Swapping antibody side chains against dynein light chain

The target was dynein light chain: MSERKAVIKNSDMNTDMQEDAVHTAAAATEKYQVEKDIAAFVKKDFDRKYGSTWHCIVGKHFGSYVTHETQNFIYFYLDGRAFLLFKSG

The starting antibody Fv, numbered sequentially along each chain, was: VH: EVKLEESGGGLVQPGGSMKLSCAASGFTFRYRILNWVRQSPEKGLEWVAEIRSPFYNYAIYYAESVKERFTILRDDSKSSVYLQMNSLRAEDTGIYYCSRMLVLYQEPPIPFFNVWGAGTTVTVSS VL: DIQMTQSPTSLSASVGETVTITCRTSENIDNYLTWYQQKQGKSPQVLVYNANNLADGVPSRFSGSGSGTQYSLKINSLQPEDFGTYYCQHFYSNPYTFGGGTKLEIK

This is the structural model for those sequences.
């Protein structure tokens, strides 16, 4: 009935991390409505699991240019909303 | 680091019951799809059952050969998946593996069993 | 159910040789094919997913190819640790069926 759709557009994460990113975002959108709070949830979850410092941007449309640590970058869509998640610290 | 550990196997008579357990560690258990796969010399590897994550509304699937006799269960608070096996038959004899499916979210999505436990042996003797 | 037919059932080869194992499917599986290695007394371990992608940590001497109903696993320059049994499996639909295995033995 309510099928969720996730698509990874670009990532250098290992496969476990990629699945974690999608599911953390899904959990965040179930708990929070405001994109700032969704981004905070995802960033904090990744800081706890993979060490600081992570950054997360959530929205419908945005451009970005970032520098990130190798194997710690993902850009994906979840239910039509873009998520940028990367480690840079 | 990532680990699945099965337990609960042993010898059982036809018609009997047995419950297998699989304890997981080293990953976020509630985000993963878990499966049971069995192996015997006669049939080789045979998929048995699948329980999906909240992302998929906890959907459950069974192989036709075990449907209505086996029940897959998960307890996310204990990072564990179980297989309740009832009305056991000789053909259910084998090594039972717990496996974790990973889904790569590409177009289309790509699933595969990327982590397996060491297995637990079930012997149904007639 | 989708039948998975592996060939050969067994083969013997020497360290340094190149071998190819095939998996034929009874219907198109759109590259939803995974190759596993199982060493004696151990559980299967993923080698290749989606027909031609190496799993994390798998040596580049392994490669997968094929499409539709015919798939292959190639092992270049065999090493002592490569001997064991190899299985294919599809993920196109339930049930996820496996091939019968190919036992690779040292000559």
């Amino acid at each position: 009935m309510s099928e969720r759709k996730a698509v990874i557009k670009n990532s250098d994460m290992n496969t476990d991390m990629q699945e974690d990113a999608v599911h953390t975002a899904a959990a965040a959108t179930e708990k929070y409505q405001v994109e700032k709070d969704i981004a905070a949830f995802v960033k904090k979850d990744f800081d706890r699991k993979y060490g600081s410092t992570w950054h997360c941007i959530v929205g419908k449309h945005f451009g970005s240019y970032v520098t990130h640590e190798t194997q710690n970058f993902i850009y994906f869509y979840l239910d039509g909303r873009a998520f940028l998640l990367f480690k840079s610290g | 680091e990532v680990k699945l550990e099965e337990s609960g196997g042993g010898l059982v008579q036809p018609g009997g019951s047995m419950k297998l357990s699989c304890a997981a560690s080293g990953f976020t258990f509630r985000y993963r799809i878990l499966n049971w796969v069995r192996q015997s010399p006669e049939k080789g590897l045979e998929w048995v059952a699948e329980i999906r994550s909240p992302f998929y509304n906890y959907a459950i699937y069974y192989a036709e050969s075990v449907k209505e006799r086996f029940t897959i269960l998960r307890d996310d608070s204990k990072s564990s998946v179980y297989l309740q096996m009832n009305s056991l038959r000789a053909e259910d004899t084998g090594i039972y593996y717990c496996s974790r499916m990973l889904v790569l979210y590409q177009e289309p999505p790509i699933p595969f069993f990327n982590v397996w436990g060491a297995g637990t042996t079930v012997t149904v003797s007639s | 159910d989708i039948q998975m037919t592996q060939s050969p059932t067994s083969l013997s080869a020497s360290v340094g040789e190149t071998v190819t194992i095939t998996c034929r499917t009874s219907e198109n599986i759109d590259n939803y094919l995974t190759w596993y290695q199982q060493k004696q007394g151990k559980s299967p371990q993923v080698l290749v997913y989606n027909a031609n992608n190496l799993a994390d940590g798998v040596p580049s001497r392994f490669s997968g190819s094929g499409s539709g109903t015919q798939y292959s696993l190639k092992i270049n320059s065999l090493q002592p640790e490569d001997f064991g049994t190899y299985y294919c499996q599809h993920f196109y639909s339930n049930p996820y069926t496996f091939g019968g295995g190919t036992k690779l033995e040292i000559k």

Every structure and binding outcome here was computed, and none was measured.

The first candidate was heavy Ser53Thr + Pro54Gln + Phe55Leu, in CDR-H2. Ser53 had grazed the target's His23, Pro54 had no steady contact, and Phe55 had rested against the target's Arg4, Val22, His23, Ala26 and Leu78. The predicted outcome was a gain of affinity, making this the parent. Thr53 packed against and hydrogen-bonded to His23, Gln54 reached the target's Ala27, and Leu55 kept Arg4, His23 and Ala26. The loop may have fitted the target's helix better, though no swap could be credited alone.

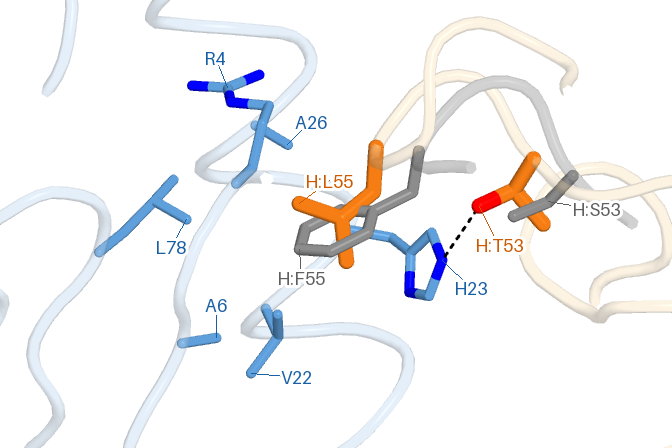
Heavy Phe55Leu and Ser53Thr near target Arg4, Val22, His23 and Ala26, with old side chains gray, new ones orange and target residues blue. These views use one predicted model apiece and draw its polar contacts as dashes; the text goes by what most predictions agree on, which may be fewer bonds.

Heavy Leu55Ser replaced the leucine lying on the target's Arg4, His23 and Ala26. The binder was expected to bind far less tightly, and the parent stayed. No reliable pose emerged. Small, polar serine probably could not cover a patch that had accommodated both phenylalanine and leucine.

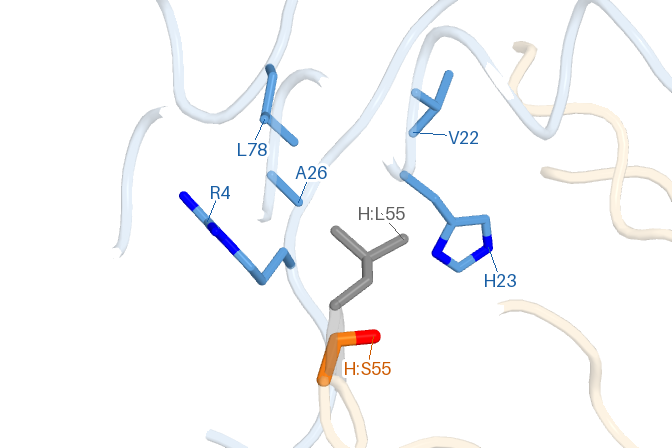
Heavy Leu55Ser with target Arg4, Val22, His23, Ala26 and Leu78.

Heavy Thr53Ser + Leu55Tyr + Tyr105Asp altered both CDR-H2 residues touching the target's His23, along with a CDR-H3 tyrosine that contacted the target's Ala6, Ile8, Glu19 and Val22. The prediction was strongly unfavorable, and the swaps were dropped. The binder could not be placed with confidence. Aspartate near Glu19 might have been repelled, but the blame could not be divided.

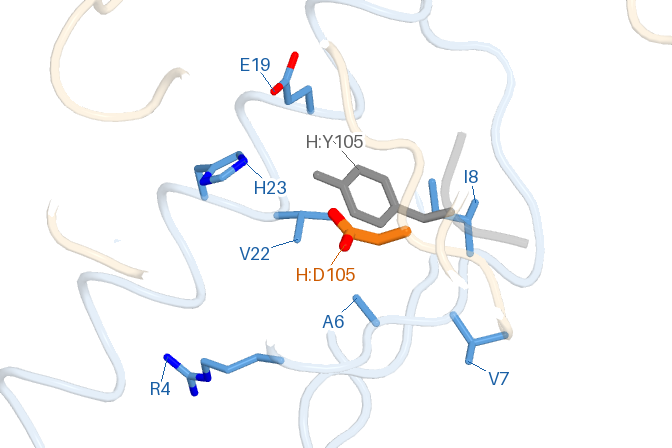
Heavy Tyr105Asp with target Ala6, Ile8, Glu19 and Val22.

Heavy Thr28Ala + Leu55Ala removed a CDR-H1 hydroxyl that hydrogen-bonded to the target's Asp20 and Lys49, and trimmed the leucine on Arg4, His23 and Ala26. A large loss of affinity was predicted, leaving the parent in place. The pose was again uncertain. This fitted a need for bulk at heavy 55, although losing the threonine could also have mattered.

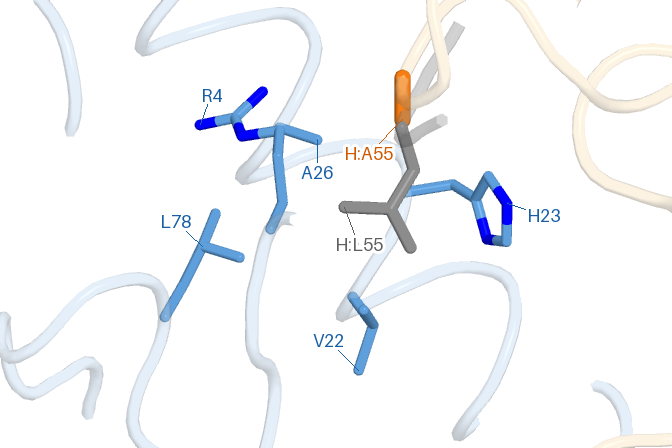
Heavy Leu55Ala, laid onto the parent's pose, with target Arg4, Val22, His23 and Ala26.

Heavy Leu102Val shortened a CDR-H3 residue that leaned on the target's Glu19. The binder was expected to bind more tightly, and it became the parent. Valine touched the target's Thr15 as well as Glu19, suggesting that its compact shape sat more comfortably against the helix.

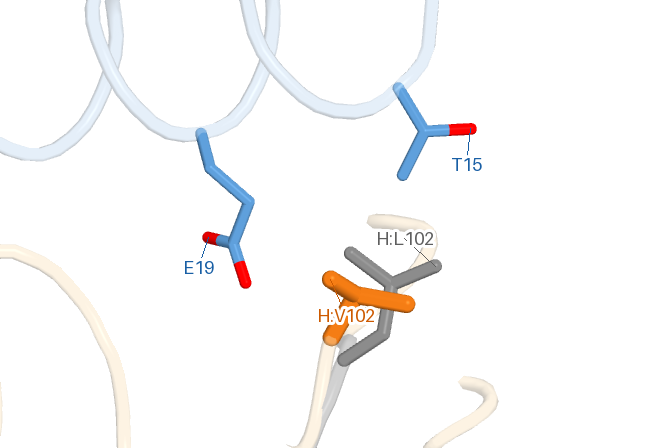
Heavy Leu102Val with target Thr15 and Glu19.

Heavy Gln106Lys changed a CDR-H3 residue with no consistent target contact. The swap was computed to be favorable and was carried forward. Lysine had no consistent contact at this stage either, so the contacts did not explain the gain.

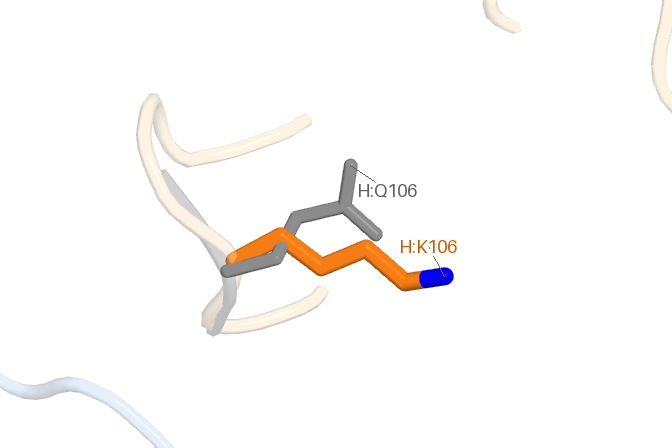
Heavy Gln106Lys, with no target residue close enough to draw.

Next came heavy Arg32Lys + Met101Glu + Glu107Ile. Arg32, in CDR-H1, had salt-bridged the target's Asp16 and Asp20, hydrogen-bonded to the Asp16 backbone and packed on Glu19. In CDR-H3, Met101 had brushed Glu19, while Glu107 had paired with the target's Lys5 and Lys9 and touched Val7. Predicted affinity fell sharply, and the parent stood. Lys32 paired with Glu19 and Asp20 but lost Asp16, Glu101 lay near the like-charged Glu19, and Ile107 kept only Val7. Poorer charge matching across the three positions was a plausible cause.

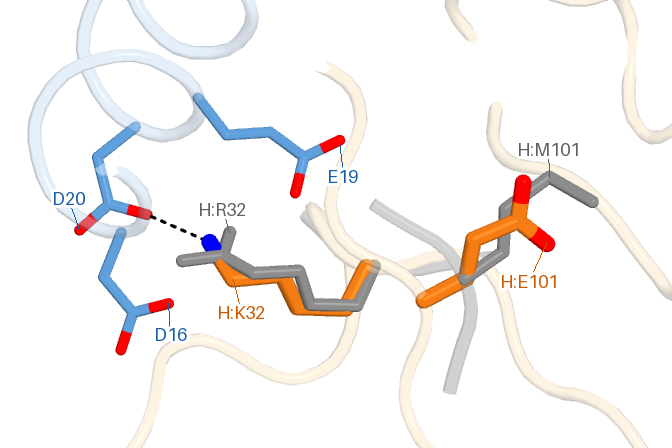
Heavy Arg32Lys and Met101Glu with target Asp16, Glu19 and Asp20.

Heavy Pro109Leu + Pro111Ile replaced two CDR-H3 prolines, neither in steady contact with the target. The binder was expected to bind far more tightly, and both swaps joined the parent. The new residues also stayed off the target, but other contacts shifted. Heavy Leu104 gained the target's Ile8 and Thr15, heavy Leu55 gained Val22, and heavy Tyr105 stopped packing on Ala6, Val7 and Ile8. Proline restricts the backbone, so removing the pair may have let the loop settle differently.

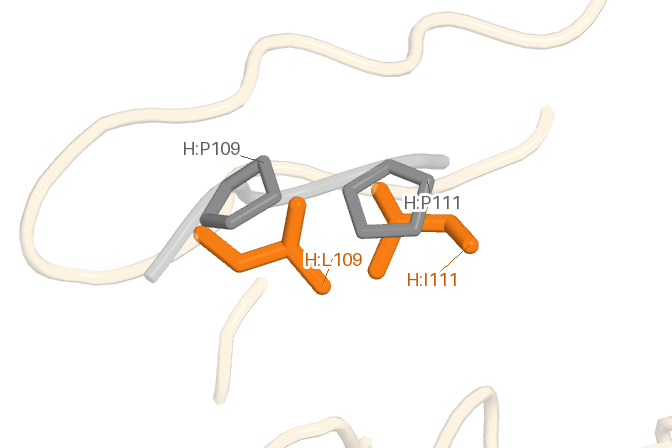
Heavy Pro109Leu and Pro111Ile, with the old binder laid onto the new pose and no target residue close enough to draw.

Heavy Arg32Lys was then tried alone, replacing the arginine that engaged the target's Asp16, Glu19 and Asp20. It was modelled as unfavorable and set aside. Lysine paired with Asp16 and Glu19 but lost Asp20 and the Asp16 backbone bond, while heavy Val103 lost its backbone hydrogen bond to Glu19. Charge alone seemed insufficient, probably because arginine's broad tip can hold more partners at once.

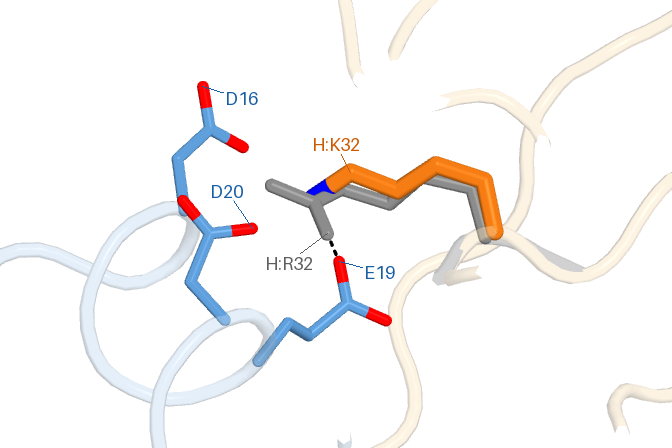
Heavy Arg32Lys with target Asp16, Glu19 and Asp20.

Heavy Leu104Met changed the CDR-H3 leucine nestled among the target's Ile8, Thr15, Gln18 and Glu19. The predicted result was a loss of affinity, so leucine stayed. Methionine touched the same residues, but heavy Val103 lost its bond to Glu19 and heavy Leu55 left Val22. The branched, less flexible leucine may have positioned the binder better.

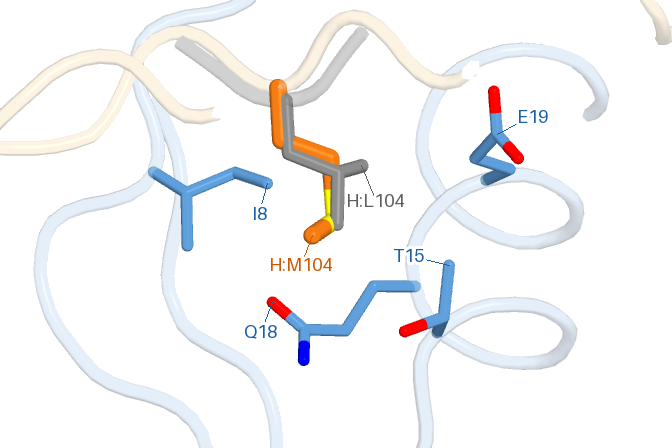
Heavy Leu104Met with target Ile8, Thr15, Gln18 and Glu19.

Heavy Tyr105Thr removed the ring of a residue that now lay on the target's Lys5 and bonded backbone to backbone with Ile8. Binding was expected to be much weaker, and the parent was kept. Threonine preserved the Ile8 bond and added one to the target's Ala6 backbone, but the Lys5 packing and the heavy Val103 bond disappeared. A new hydrogen bond apparently could not replace the ring's broad surface.

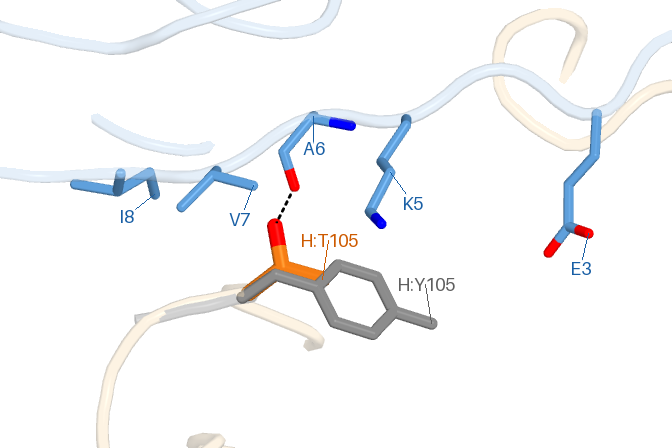
Heavy Tyr105Thr with target Lys5, Ala6, Val7 and Ile8.

Heavy Thr53His replaced the threonine that packed against and hydrogen-bonded to the target's His23. It was computed to be highly unfavorable and was discarded. No dependable pose was found. Serine and threonine had both fitted here, so histidine's ring was probably too bulky.

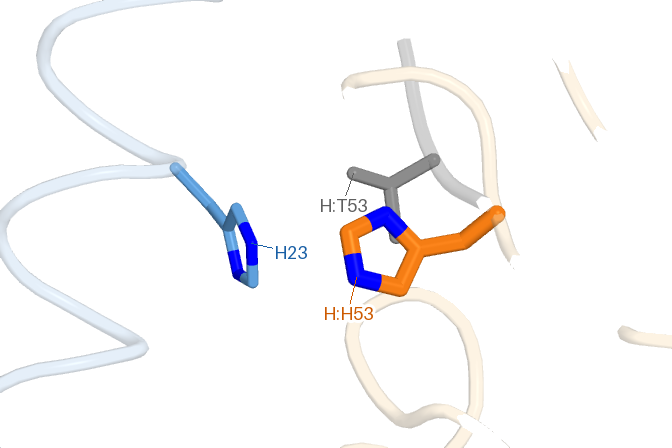
Heavy Thr53His with target His23.

Heavy Tyr105Arg returned to the tyrosine on the target's Lys5 and Ile8. A steep drop in affinity was predicted, and tyrosine remained. Arginine kept the Ile8 backbone bond but packed on Val7 instead of Lys5. As with threonine, the missing ring was a likely cause, perhaps compounded by positive charge near Lys5.

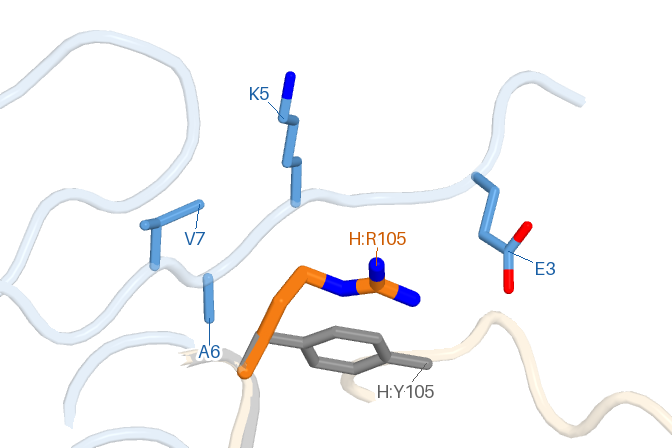
Heavy Tyr105Arg with target Glu3, Lys5, Ala6 and Val7.

Heavy Tyr31His changed a CDR-H1 ring that rested on the target's His23 and Thr24 and bonded to His23 through its backbone. The binder was expected to bind about as tightly, so the parent was retained. Histidine kept the His23 contacts and traded Thr24 for packing and a hydrogen bond with Asp20, apparently an even exchange.

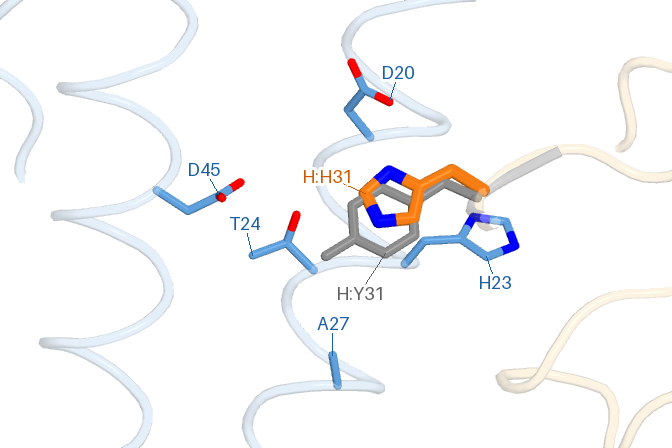
Heavy Tyr31His with target Asp20, His23 and Thr24.

Heavy Lys106Arg replaced a lysine that by now packed on the target's Ile8 and hydrogen-bonded to Gln18. It had essentially no predicted effect, and lysine stayed. Arginine made the same contacts, suggesting that either long, basic side chain could serve.

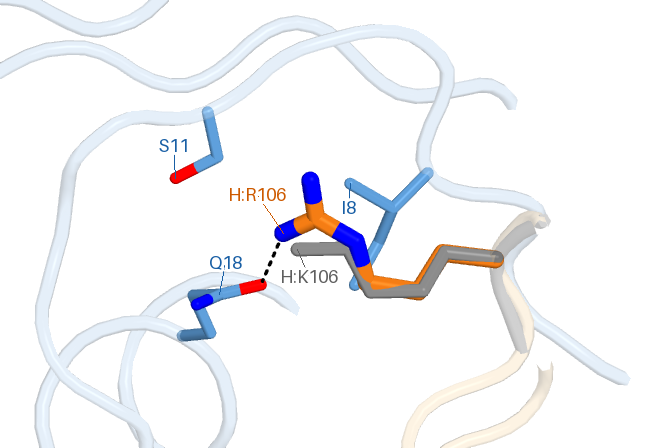
Heavy Lys106Arg with target Ile8, Ser11 and Gln18.

The best design carried heavy Ser53Thr + Pro54Gln + Phe55Leu + Leu102Val + Gln106Lys + Pro109Leu + Pro111Ile. It had a confidently modelled interface and was predicted to bind far more tightly than the start.

Its sequence was: VH: EVKLEESGGGLVQPGGSMKLSCAASGFTFRYRILNWVRQSPEKGLEWVAEIRTQLYNYAIYYAESVKERFTILRDDSKSSVYLQMNSLRAEDTGIYYCSRMVVLYKEPLIIFFNVWGAGTTVTVSS VL: DIQMTQSPTSLSASVGETVTITCRTSENIDNYLTWYQQKQGKSPQVLVYNANNLADGVPSRFSGSGSGTQYSLKINSLQPEDFGTYYCQHFYSNPYTFGGGTKLEIK

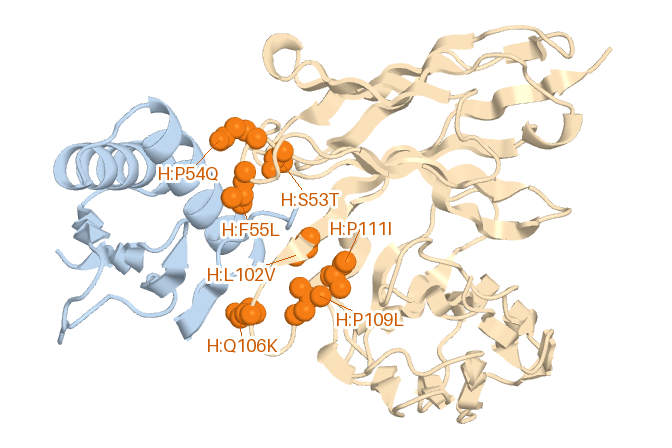
The final complex, with the target pale blue, the binder pale orange and side chains that differ from the start as orange spheres.

The heavy chain carried this interface. Against the target's helix, the predictions favored arginine at heavy 32 for Asp16 and Asp20, a small hydroxyl-bearing residue at heavy 53 beside His23, and a sizeable nonpolar one such as leucine at heavy 55 over Val22 and Ala26. In CDR-H3 they favored valine at 102, leucine at 104 between the target's helix and strand, and tyrosine at 105 on Lys5, with its backbone bonded to Ile8. Leucine and isoleucine were jointly preferred to the prolines at heavy 109 and 111. Heavy 31 accepted tyrosine or histidine, and heavy 106 lysine or arginine. The predictions argued against shrinking heavy 55, crowding heavy 53, removing the ring at heavy 105, or assuming that lysine at heavy 32 or methionine at heavy 104 would be a harmless substitute.